A nanobody against a Thiomicrospira YchJ family protein

This site on the YchJ family protein from Thiomicrospira posed a problem of mixed chemistry. A loop rich in aspartates ran beside aromatic and other nonpolar side chains, so a binder had to cover greasy surface without stranding charged groups away from water. All structures and outcomes here were computed, not measured.

Target sequence: MLNSNNSLPKSSKGCACTSGKKYSDCCQPLHNKTQPALTAEALMRSRFSGFCLGLTDYLLKSWCDTTRPNDLDLTDQPNWLKLVIYQTHMGLEKHAIGTVEFGAFYQHGEKLEEMREISQFQRNSNGQWCYLSGEIIS

Starting nanobody: QVQLQESGGGLVQPGGSLRLSCAASGTSYSFGSMGWYRQAPGKERELVASINIFGITKYAESVEGRFTISRDNVKNTLYLQMNSLKPEDTAMYYCRDNRRGSWGQGTQVTVSS

This is the structural model for those sequences.
């Protein structure tokens, strides 16, 4: 069931991952498990929108088993405004690993600030993409 | 079940530097929101710096520009780099897991001339 503190956007609204697509055509099928992420980038976008929507269970389940935290506390997260993908390496349907370099932008007072990360992705035992780890770049 | 152990404190002259470390045990645990706090004699414990799971930091005004909080998730270690130390930085410094409310035992920093 949806968390009462975090409303999911209506299916027709733009996706929080800032892909320019409607949520129903972008991250919603991944969040509701009707489709797996086909690429590392798709998983990354779904995790960003998952953070925006407070989808703690989705975030934990999309982590790779070896690096998954025991719990995830989102109460400290900023107001995420947009996502920019700068570069990807591998992470396509034919690949077993992939990286995504992105910037996640948030409001800090009156300033727009950026959290920039290089994220590593791999296939789990079911052949699905999972988030392995990330390095935050200053 | 998370155990926190600080190290790196000591005696230093004004203008000097120290690097504090906080090791976390409980090996399947990734750091959540973490912080460094300090308590000088006769004063309440105050936040010095914090870092959340996204790497976003906050600093007390009195230390901004001089102190840097960082973390190493592979080693499960939190750091506080303290530069341009002043006598008013003298305090017992504590590492805290902000979600669980767990505290380390503290490490003393003394800045004296």
């Amino acid at each position: 069931m949806l968390n009462s503190n975090n409303s999911l956007p209506k299916s027709s609204k733009g996706c929080a991952c800032t892909s320019g697509k409607k949520y129903s055509d972008c991250c919603q099928p991944l969040h509701n498990k009707t489709q797996p992420a086909l690429t590392a980038e798709a998983l990354m976008r779904s995790r960003f929108s998952g953070f925006c929507l407070g989808l703690t269970d989705y975030l934990l389940k999309s982590w790779c088993d070896t690096t998954r935290p025991n719990d995830l506390d989102l109460t400290d997260q900023p107001n995420w405004l947009k996502l920019v993908i700068y570069q990807t390496h591998m992470g396509l349907e034919k690949h077993a690993i992939g990286t995504v370099e992105f910037g996640a932008f948030y409001q800090h007072g009156e300033k727009l600030e950026e959290m920039r990360e290089i994220s590593q992705f791999q296939r789990n035992s079911n052949g699905q993409w999972c988030y392995l780890s990330g390095e935050i770049i200053s | 079940q998370v155990q926190l152990q600080e190290s790196g404190g000591g005696l230093v002259q004004p203008g000097g530097s120290l690097r504090l470390s906080c090791a976390a045990s409980g090996t399947s645990y990734s750091f959540g929101s973490m912080g460094w706090y300090r308590q000088a004699p006769g004063k309440e414990r105050e936040l010095v710096a914090s870092i959340n799971i996204f790497g976003i930091t906050k600093y007390a005004e009195s230390v901004e520009g001089r102190f840097t909080i960082s973390r190493d998730n592979v080693k499960n270690t939190l750091y506080l780099q303290m530069n341009s130390l002043k006598p008013e930085d003298t305090a017992m410094y504590y590492c805290r897991d902000n979600r669980r409310g767990s505290w380390g035992q503290g490490t003393q920093v003394t800045v004296s001339s």

Numbering is sequential along each chain and follows no antibody scheme. In the starting model, the binder's CDR1 made hydrogen bonds from Ser28 to target Asn70 and from Ser33 to target Asp76. CDR2 lay against the surface around target Pro78, and the CDR3 arginines paired with target Asp71. Each round made substitutions in the incumbent, the best nanobody up to that point.

Round 1. Phenylalanine went in place of Tyr29, which only grazed target Asn70. Following this substitution, predicted binding was essentially unaltered, and the starting design remained the incumbent. The new ring brushed target Pro69 and Asn70, suggesting a peripheral position where the hydroxyl had contributed little.

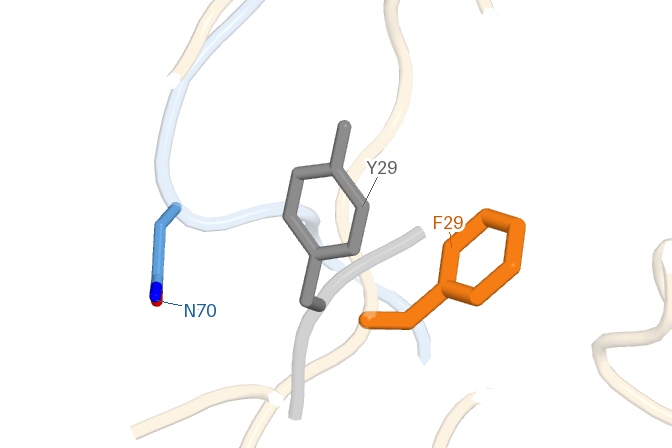
Phenylalanine in place of Tyr29 near target Asn70, with the old side chain gray, the new one orange and the target blue. Each close-up shows one of several predicted models, with close polar atoms joined by dashes; the text follows the consensus of the predictions, so the two can differ.

Round 2. The binder received asparagine in place of Ser28, glutamate in place of Ser30 and valine in place of Arg99. Ser28 had hydrogen-bonded to target Asn70, Ser30 had skimmed target Thr67 and Pro69, and Arg99 had lain along target Asp71 and Asp73, forming a salt bridge with the former. In this variant, the modelled interaction was weakened, and the incumbent stayed. No reliable pose emerged, so the loss could not be traced to any one change.

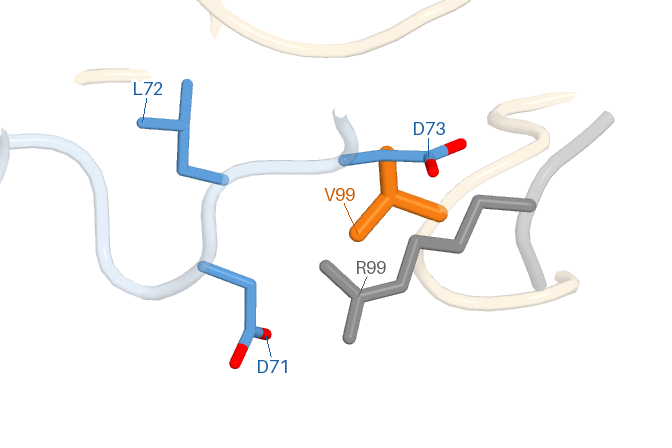
Valine in place of Arg99, with target Asp71, Leu72 and Asp73.

Round 3. Lysine went in place of Ser28, the partner of target Asn70, and tyrosine in place of Ile56, which rested against target Pro78 and Tyr106. Introducing the pair sharply lowered predicted affinity, and neither was kept. The binder could not be placed with confidence. Tyrosine may have been too bulky for the isoleucine's niche, although the lysine could also have been responsible.

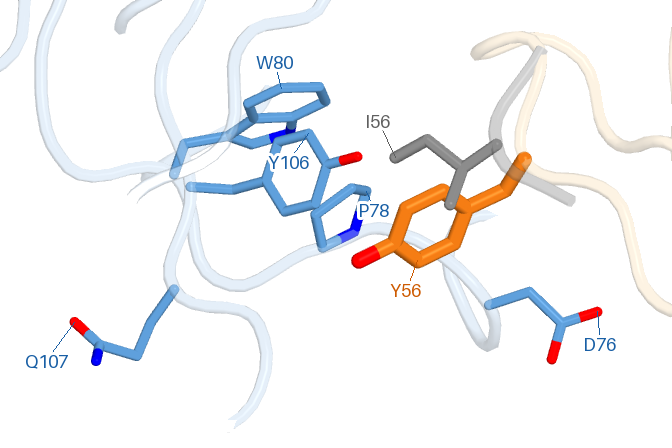
Tyrosine in place of Ile56, with target Pro78, Trp80 and Tyr106.

Round 4. CDR2 took tyrosine in place of Phe54 and serine in place of Gly55. The phenyl ring had nestled among target Phe51, Gln77, Pro78, Trp80 and Met115, while the glycine just reached target Ile136. Following these substitutions, predicted binding was greatly reduced, and the incumbent stood. The pose was uncertain, but either a hydroxyl in a largely nonpolar pocket or the loss of glycine's backbone freedom could have been costly.

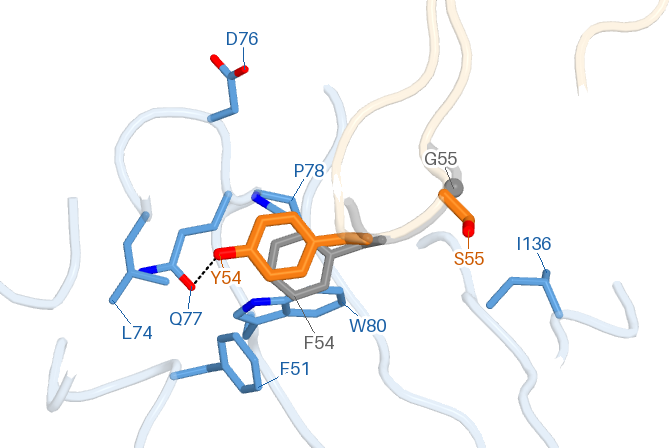
Tyrosine in place of Phe54 and serine in place of Gly55, with target Phe51, Pro78, Trp80 and Ile136.

Round 5. Phenylalanine went in place of Arg99, which lay against target Asp71 and Asp73 and paired its charge with Asp71. In this variant, the modelled interaction was strengthened, and it became the incumbent. Phe99 covered the same aspartates and also reached target Leu72. The binder's Phe31 gained contact with that leucine too, along with main-chain hydrogen bonds to target Asp71 and Asp73. A closer fit along the loop apparently outweighed the lost salt bridge.

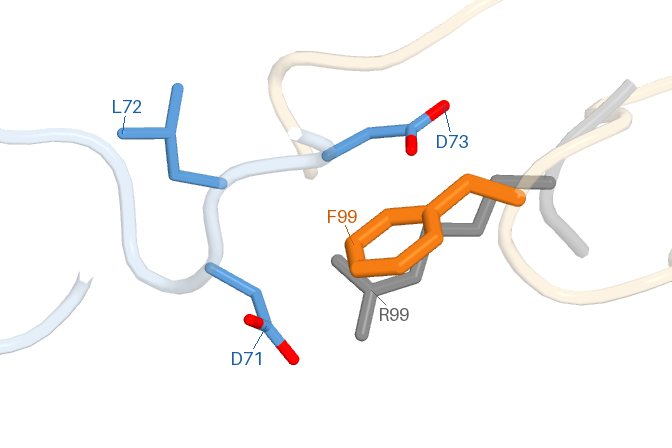
Phenylalanine in place of Arg99, with target Asp71, Leu72 and Asp73.

Round 6. Tyrosine went in place of Asn52, which leaned on target Asp76 and hydrogen-bonded to its backbone, and asparagine in place of Arg100, the salt-bridge partner of target Asp71. Introducing both lowered computed affinity severely, and they were dropped. No dependable pose remained. Each change threatened a specific polar interaction, and their costs could not be separated.

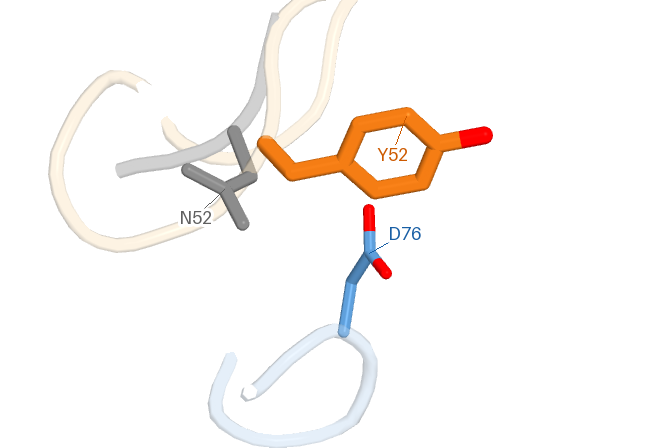
Tyrosine in place of Asn52, overlaid on the incumbent's pose beside target Asp76.

Round 7. The substitutions were leucine in place of Phe54, phenylalanine in place of Ile56 and tyrosine in place of Arg100. On the target, the old residues had engaged the Trp80 pocket, the Pro78 and Tyr106 surface, and Asp71, respectively. Following these changes, predicted binding was much reduced, and the incumbent held. No trustworthy geometry was available, though the result hinted that nonpolar character alone might not replace the original shapes and charge.

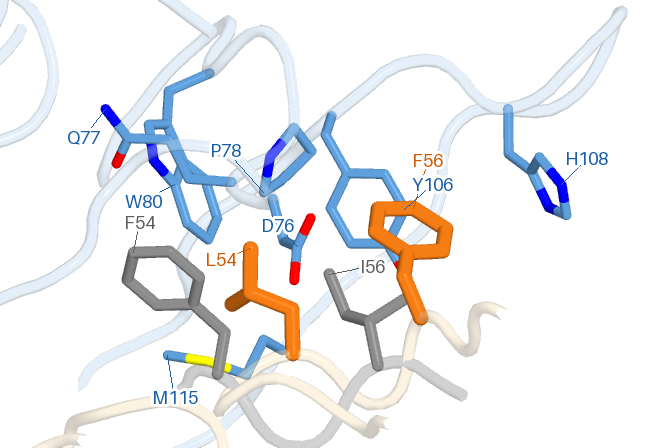
Leucine in place of Phe54 and phenylalanine in place of Ile56, with target Pro78, Trp80, Tyr106 and Met115.

Round 8. Arginine went in place of Ser28, alanine in place of Ser30 and aspartate in place of Asn52. Ser28 had bonded to target Asn70, Ser30 had grazed target Asp71, and Asn52 had bonded to the backbone of target Asp76. In this variant, the modelled interaction was greatly weakened, and it was set aside. Its pose was unresolved. One plausible cause was Asp52, which lacked the amide's donor and would bring negative charge toward the target's aspartate.

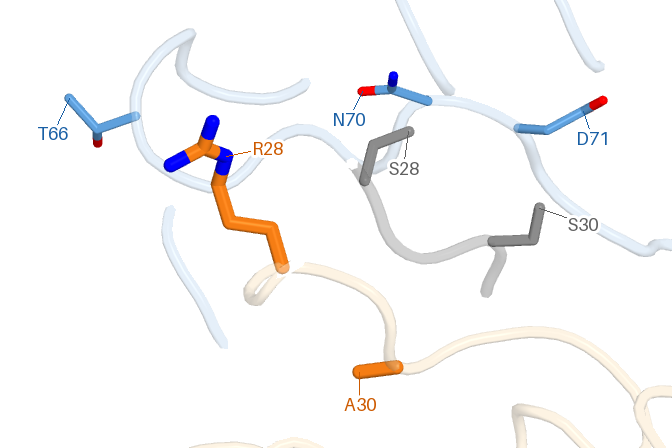
Arginine in place of Ser28 and alanine in place of Ser30, overlaid on the incumbent's pose near target Thr66, Asn70 and Asp71.

Round 9. The binder took aspartate in place of Ser28 and tyrosine in place of both Phe31 and Phe99. Ser28 had bonded to target Asn70, Phe31 had rested on target Trp63, Pro69 and Leu72, and Phe99 had spanned target Asp71 to Asp73. Introducing these kept predicted affinity about level, so the incumbent remained. Asp28 retained the hydrogen bond, and Tyr31 the packing and main-chain bonds, while Tyr99 met the aspartates but not the leucine. Both ring positions seemed to tolerate a hydroxyl.

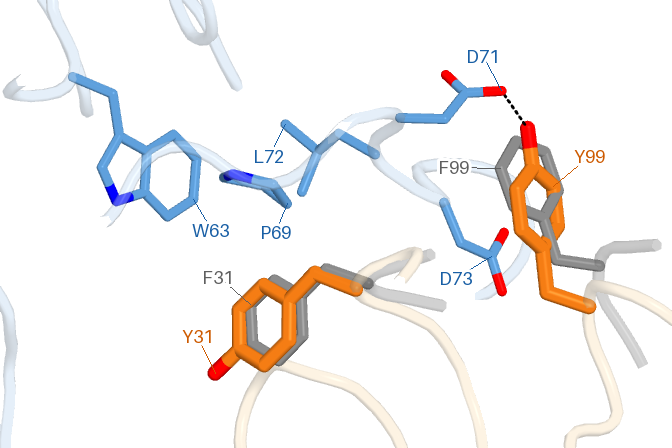
Tyrosine in place of Phe31 and Phe99, with target Trp63, Pro69, Asp71, Leu72 and Asp73.

Round 10. Tyrosine went in place of Ile53, which lightly touched target Phe51, Leu72, Asp73, Leu74 and Ile136, and leucine in place of Ile56, which sat on target Pro78 and Tyr106. Following these substitutions, computed binding fell steeply, and both were discarded. There was no convincing pose. A large ring may have crowded position 53, or position 56 may have depended on isoleucine's particular branching.

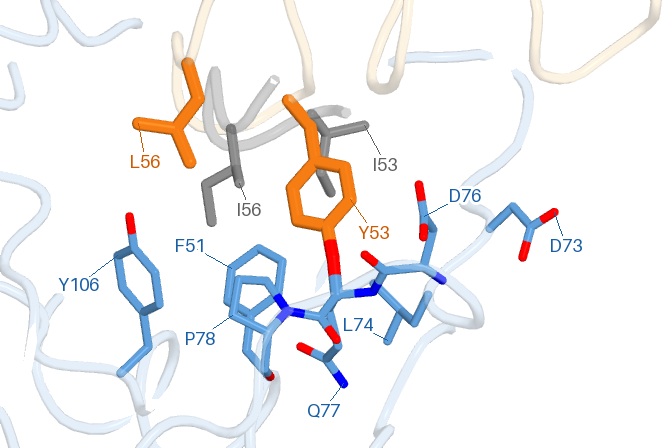
Tyrosine in place of Ile53 and leucine in place of Ile56, with target Phe51, Leu74, Pro78 and Tyr106.

Round 11. CDR1 received histidine in place of Gly32, which skimmed target Asp73, and tryptophan in place of Ser33, which made a backbone hydrogen bond to it. In this variant, the predicted interaction was severely weakened, leaving the incumbent unchanged. The complex had no well-defined arrangement. Such large rings probably could not fit where the chains ran close together.

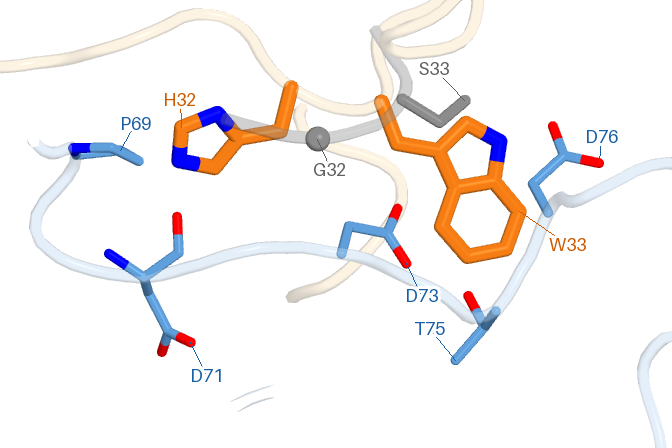
Histidine in place of Gly32 and tryptophan in place of Ser33, overlaid on the incumbent's pose near target Asp71, Asp73 and Asp76.

Round 12. The only substitution was tyrosine in place of Phe54, whose ring lay among target Phe51, Gln77, Trp80 and Met115. Introducing it drastically lowered predicted affinity, and Phe54 stayed. With no reliable pose, crowding could not be distinguished from burial of an unpaired polar group. Either way, the hydroxyl alone was enough for a loss like that of round 4.

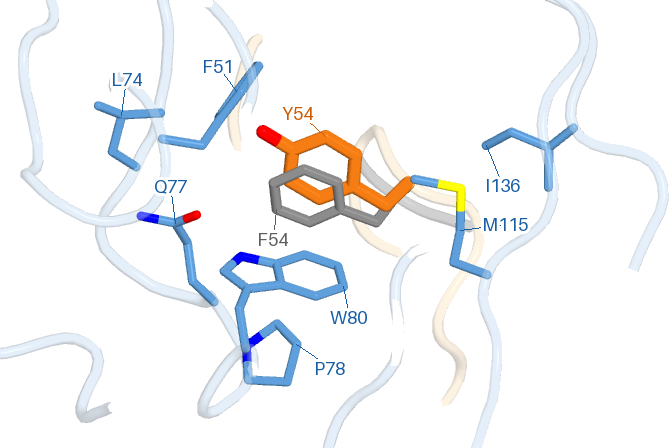
Tyrosine in place of Phe54, overlaid on the incumbent's pose among target Phe51, Gln77, Trp80 and Met115.

Round 13. Histidine went in place of Phe31, lysine in place of Phe99 and tyrosine in place of Arg100. Both phenylalanines had touched target Leu72 and its neighbours, and the arginine had paired with target Asp71. Following these changes, predicted binding was reduced, and none was retained. His31 and Lys99 both lost the leucine, and Tyr100 offered a hydrogen bond instead of the salt bridge. Backbone bonds from binder positions 31 and 33 to target Asp71 and Asp73, respectively, also disappeared, suggesting a general loosening along the loop.

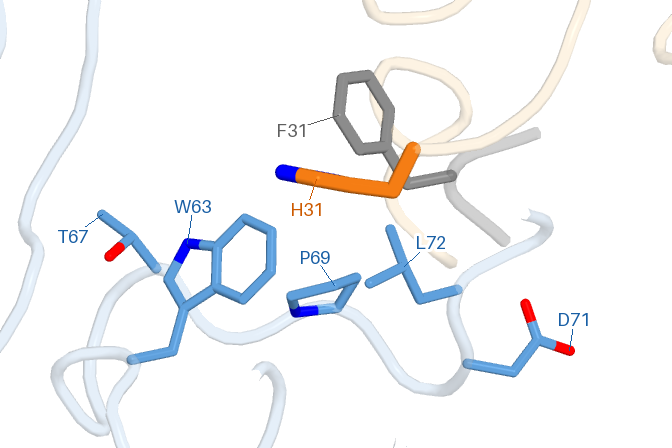
Histidine in place of Phe31, with target Trp63, Pro69, Asp71 and Leu72.

Round 14. CDR1 received valine in place of Gly32, which scarcely met target Asp73, and threonine in place of Ser33, which made a backbone bond to it. In this variant, the modelled interaction was strengthened, and it became the incumbent. Val32 settled against target Asp73, while Thr33 kept the backbone bond, added another hydrogen bond to that residue and pressed on target Asp76. Small branched side chains apparently filled spare room, outweighing the loss of Phe31's main-chain bond to target Asp71 and Phe99's contact with target Leu72.

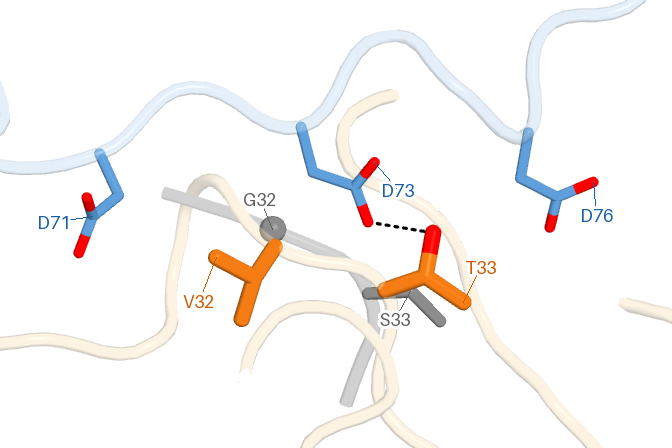
Valine in place of Gly32 and threonine in place of Ser33, with target Asp71, Asp73 and Asp76.

Round 15. Tyrosine went in place of Phe54, in the pocket beside target Trp80, and phenylalanine in place of Ile56, against target Pro78 and Tyr106. Introducing them greatly lowered expected affinity, and the incumbent was kept. No credible pose resulted. Given round 12, Tyr54 was probably sufficient explanation, and the neighbouring ring did not rescue it.

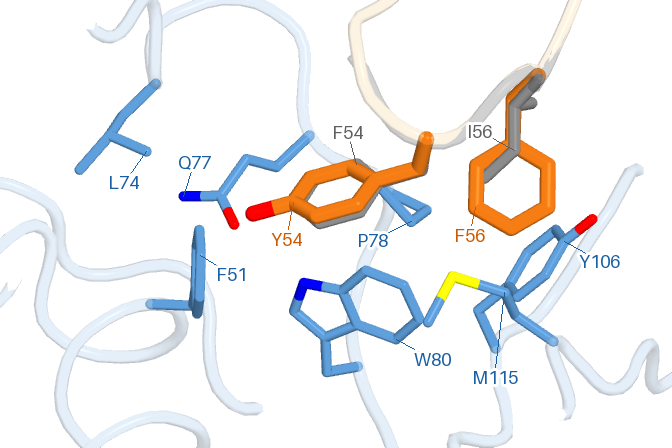
Tyrosine in place of Phe54 and phenylalanine in place of Ile56, overlaid on the incumbent's pose near target Phe51, Pro78, Trp80 and Tyr106.

Round 16. Asparagine went in place of Thr27, which made glancing contact with target Asn70. Following this substitution, computed binding was about the same, and it was not carried forward. Asn27 touched that residue just as lightly, as might be expected at the rim. The binder's Ile53 gained packing against target Asp73, without evident benefit.

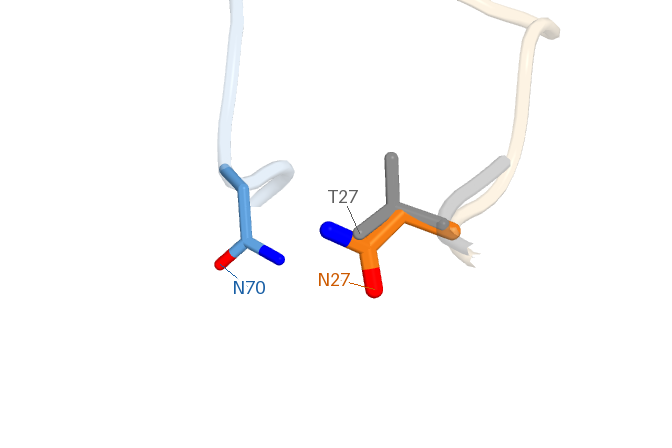
Asparagine in place of Thr27, with target Asn70.

Round 17. Serine went in place of Thr33, which hydrogen-bonded to target Asp73 and leaned on target Asp76. In this variant, the predicted interaction was greatly weakened, so threonine stayed. The binder shifted, Ser33 bonded to target Asp76 instead, and Phe99 came away from target Asp71. Threonine's methyl group probably supplied packing and oriented the hydroxyl. Because serine had served earlier beside Gly32, this strong dependence may have been particular to designs with Val32.

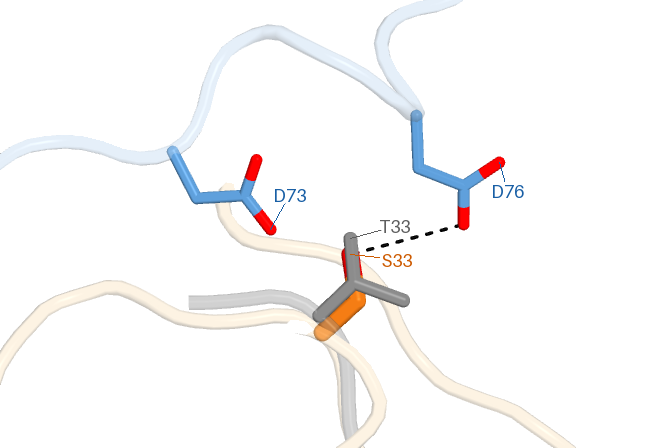
Serine in place of Thr33, with target Asp73 and Asp76.

Round 18. CDR1 took asparagine in place of Thr27, leucine in place of Tyr29 and tyrosine in place of Phe31. Thr27 had grazed target Asn70, Tyr29 had made no persistent contact, and Phe31 had covered target Trp63, Pro69 and Leu72. Introducing these raised predicted affinity, giving a new incumbent. Tyr31 preserved the packing and the main-chain bond to target Asp73, Asn27 brushed target Asn70 and Asp71, and Leu29 found no steady partner. Ile53 packed against target Asp73, but had done so in round 16 too, so the contacts did not explain the gain.

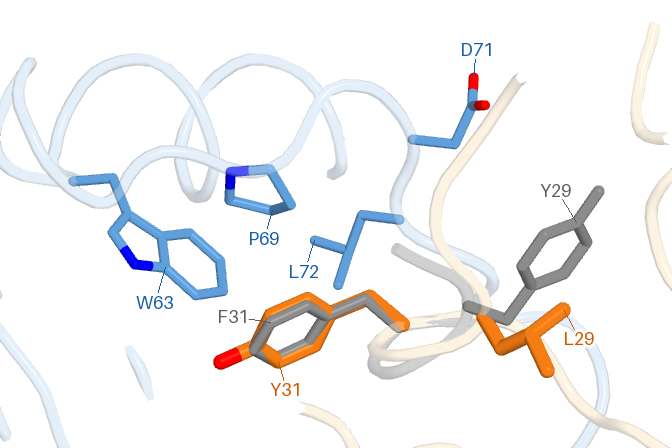
Tyrosine in place of Phe31 and leucine in place of Tyr29, with target Trp63, Pro69, Asp71 and Leu72.

The round 18 design was the best overall, with a confidently modelled interface and far better predicted binding than the start. It carried Phe99 from round 5, Val32 and Thr33 from round 14, and Asn27, Leu29 and Tyr31 from round 18.

Final nanobody: QVQLQESGGGLVQPGGSLRLSCAASGNSLSYVTMGWYRQAPGKERELVASINIFGITKYAESVEGRFTISRDNVKNTLYLQMNSLKPEDTAMYYCRDNFRGSWGQGTQVTVSS

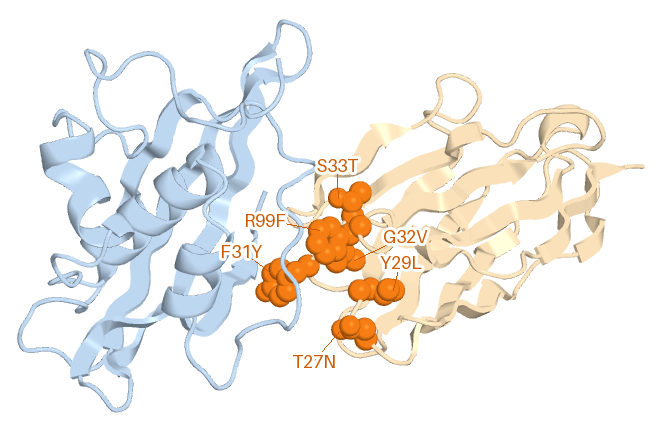
The final complex, with the target pale blue, the binder pale orange and side chains that differ from the start as orange spheres.

Along the target's acidic loop, the predictions favored close packing and hydrogen bonding over simply matching charge. Binder position 31 suited phenylalanine or tyrosine, with its ring on target Trp63, Pro69 and Leu72 and its backbone paired with target Asp73. Positions 32 and 33 suited valine and threonine together, and position 99 an aromatic ring over arginine. Positive charge still had a place, with binder Arg100 meeting target Asp71 and binder Lys58 meeting target Asp76.

In CDR2, the favored arrangement put Phe54 in the pocket formed by target Phe51, Gln77, Pro78, Trp80 and Met115. Around it, Asn52 bonded to the backbone of target Asp76, Ile53 lay on target Asp73, and Ile56 on target Pro78 and Tyr106. The clearest things to avoid were tyrosine at binder position 54 and serine at 33 beside Val32. Large rings at 32, 33 or 53 and replacements of Asn52, Ile56 or Arg100 were also disfavored in the predictions, although these were only tried alongside other substitutions.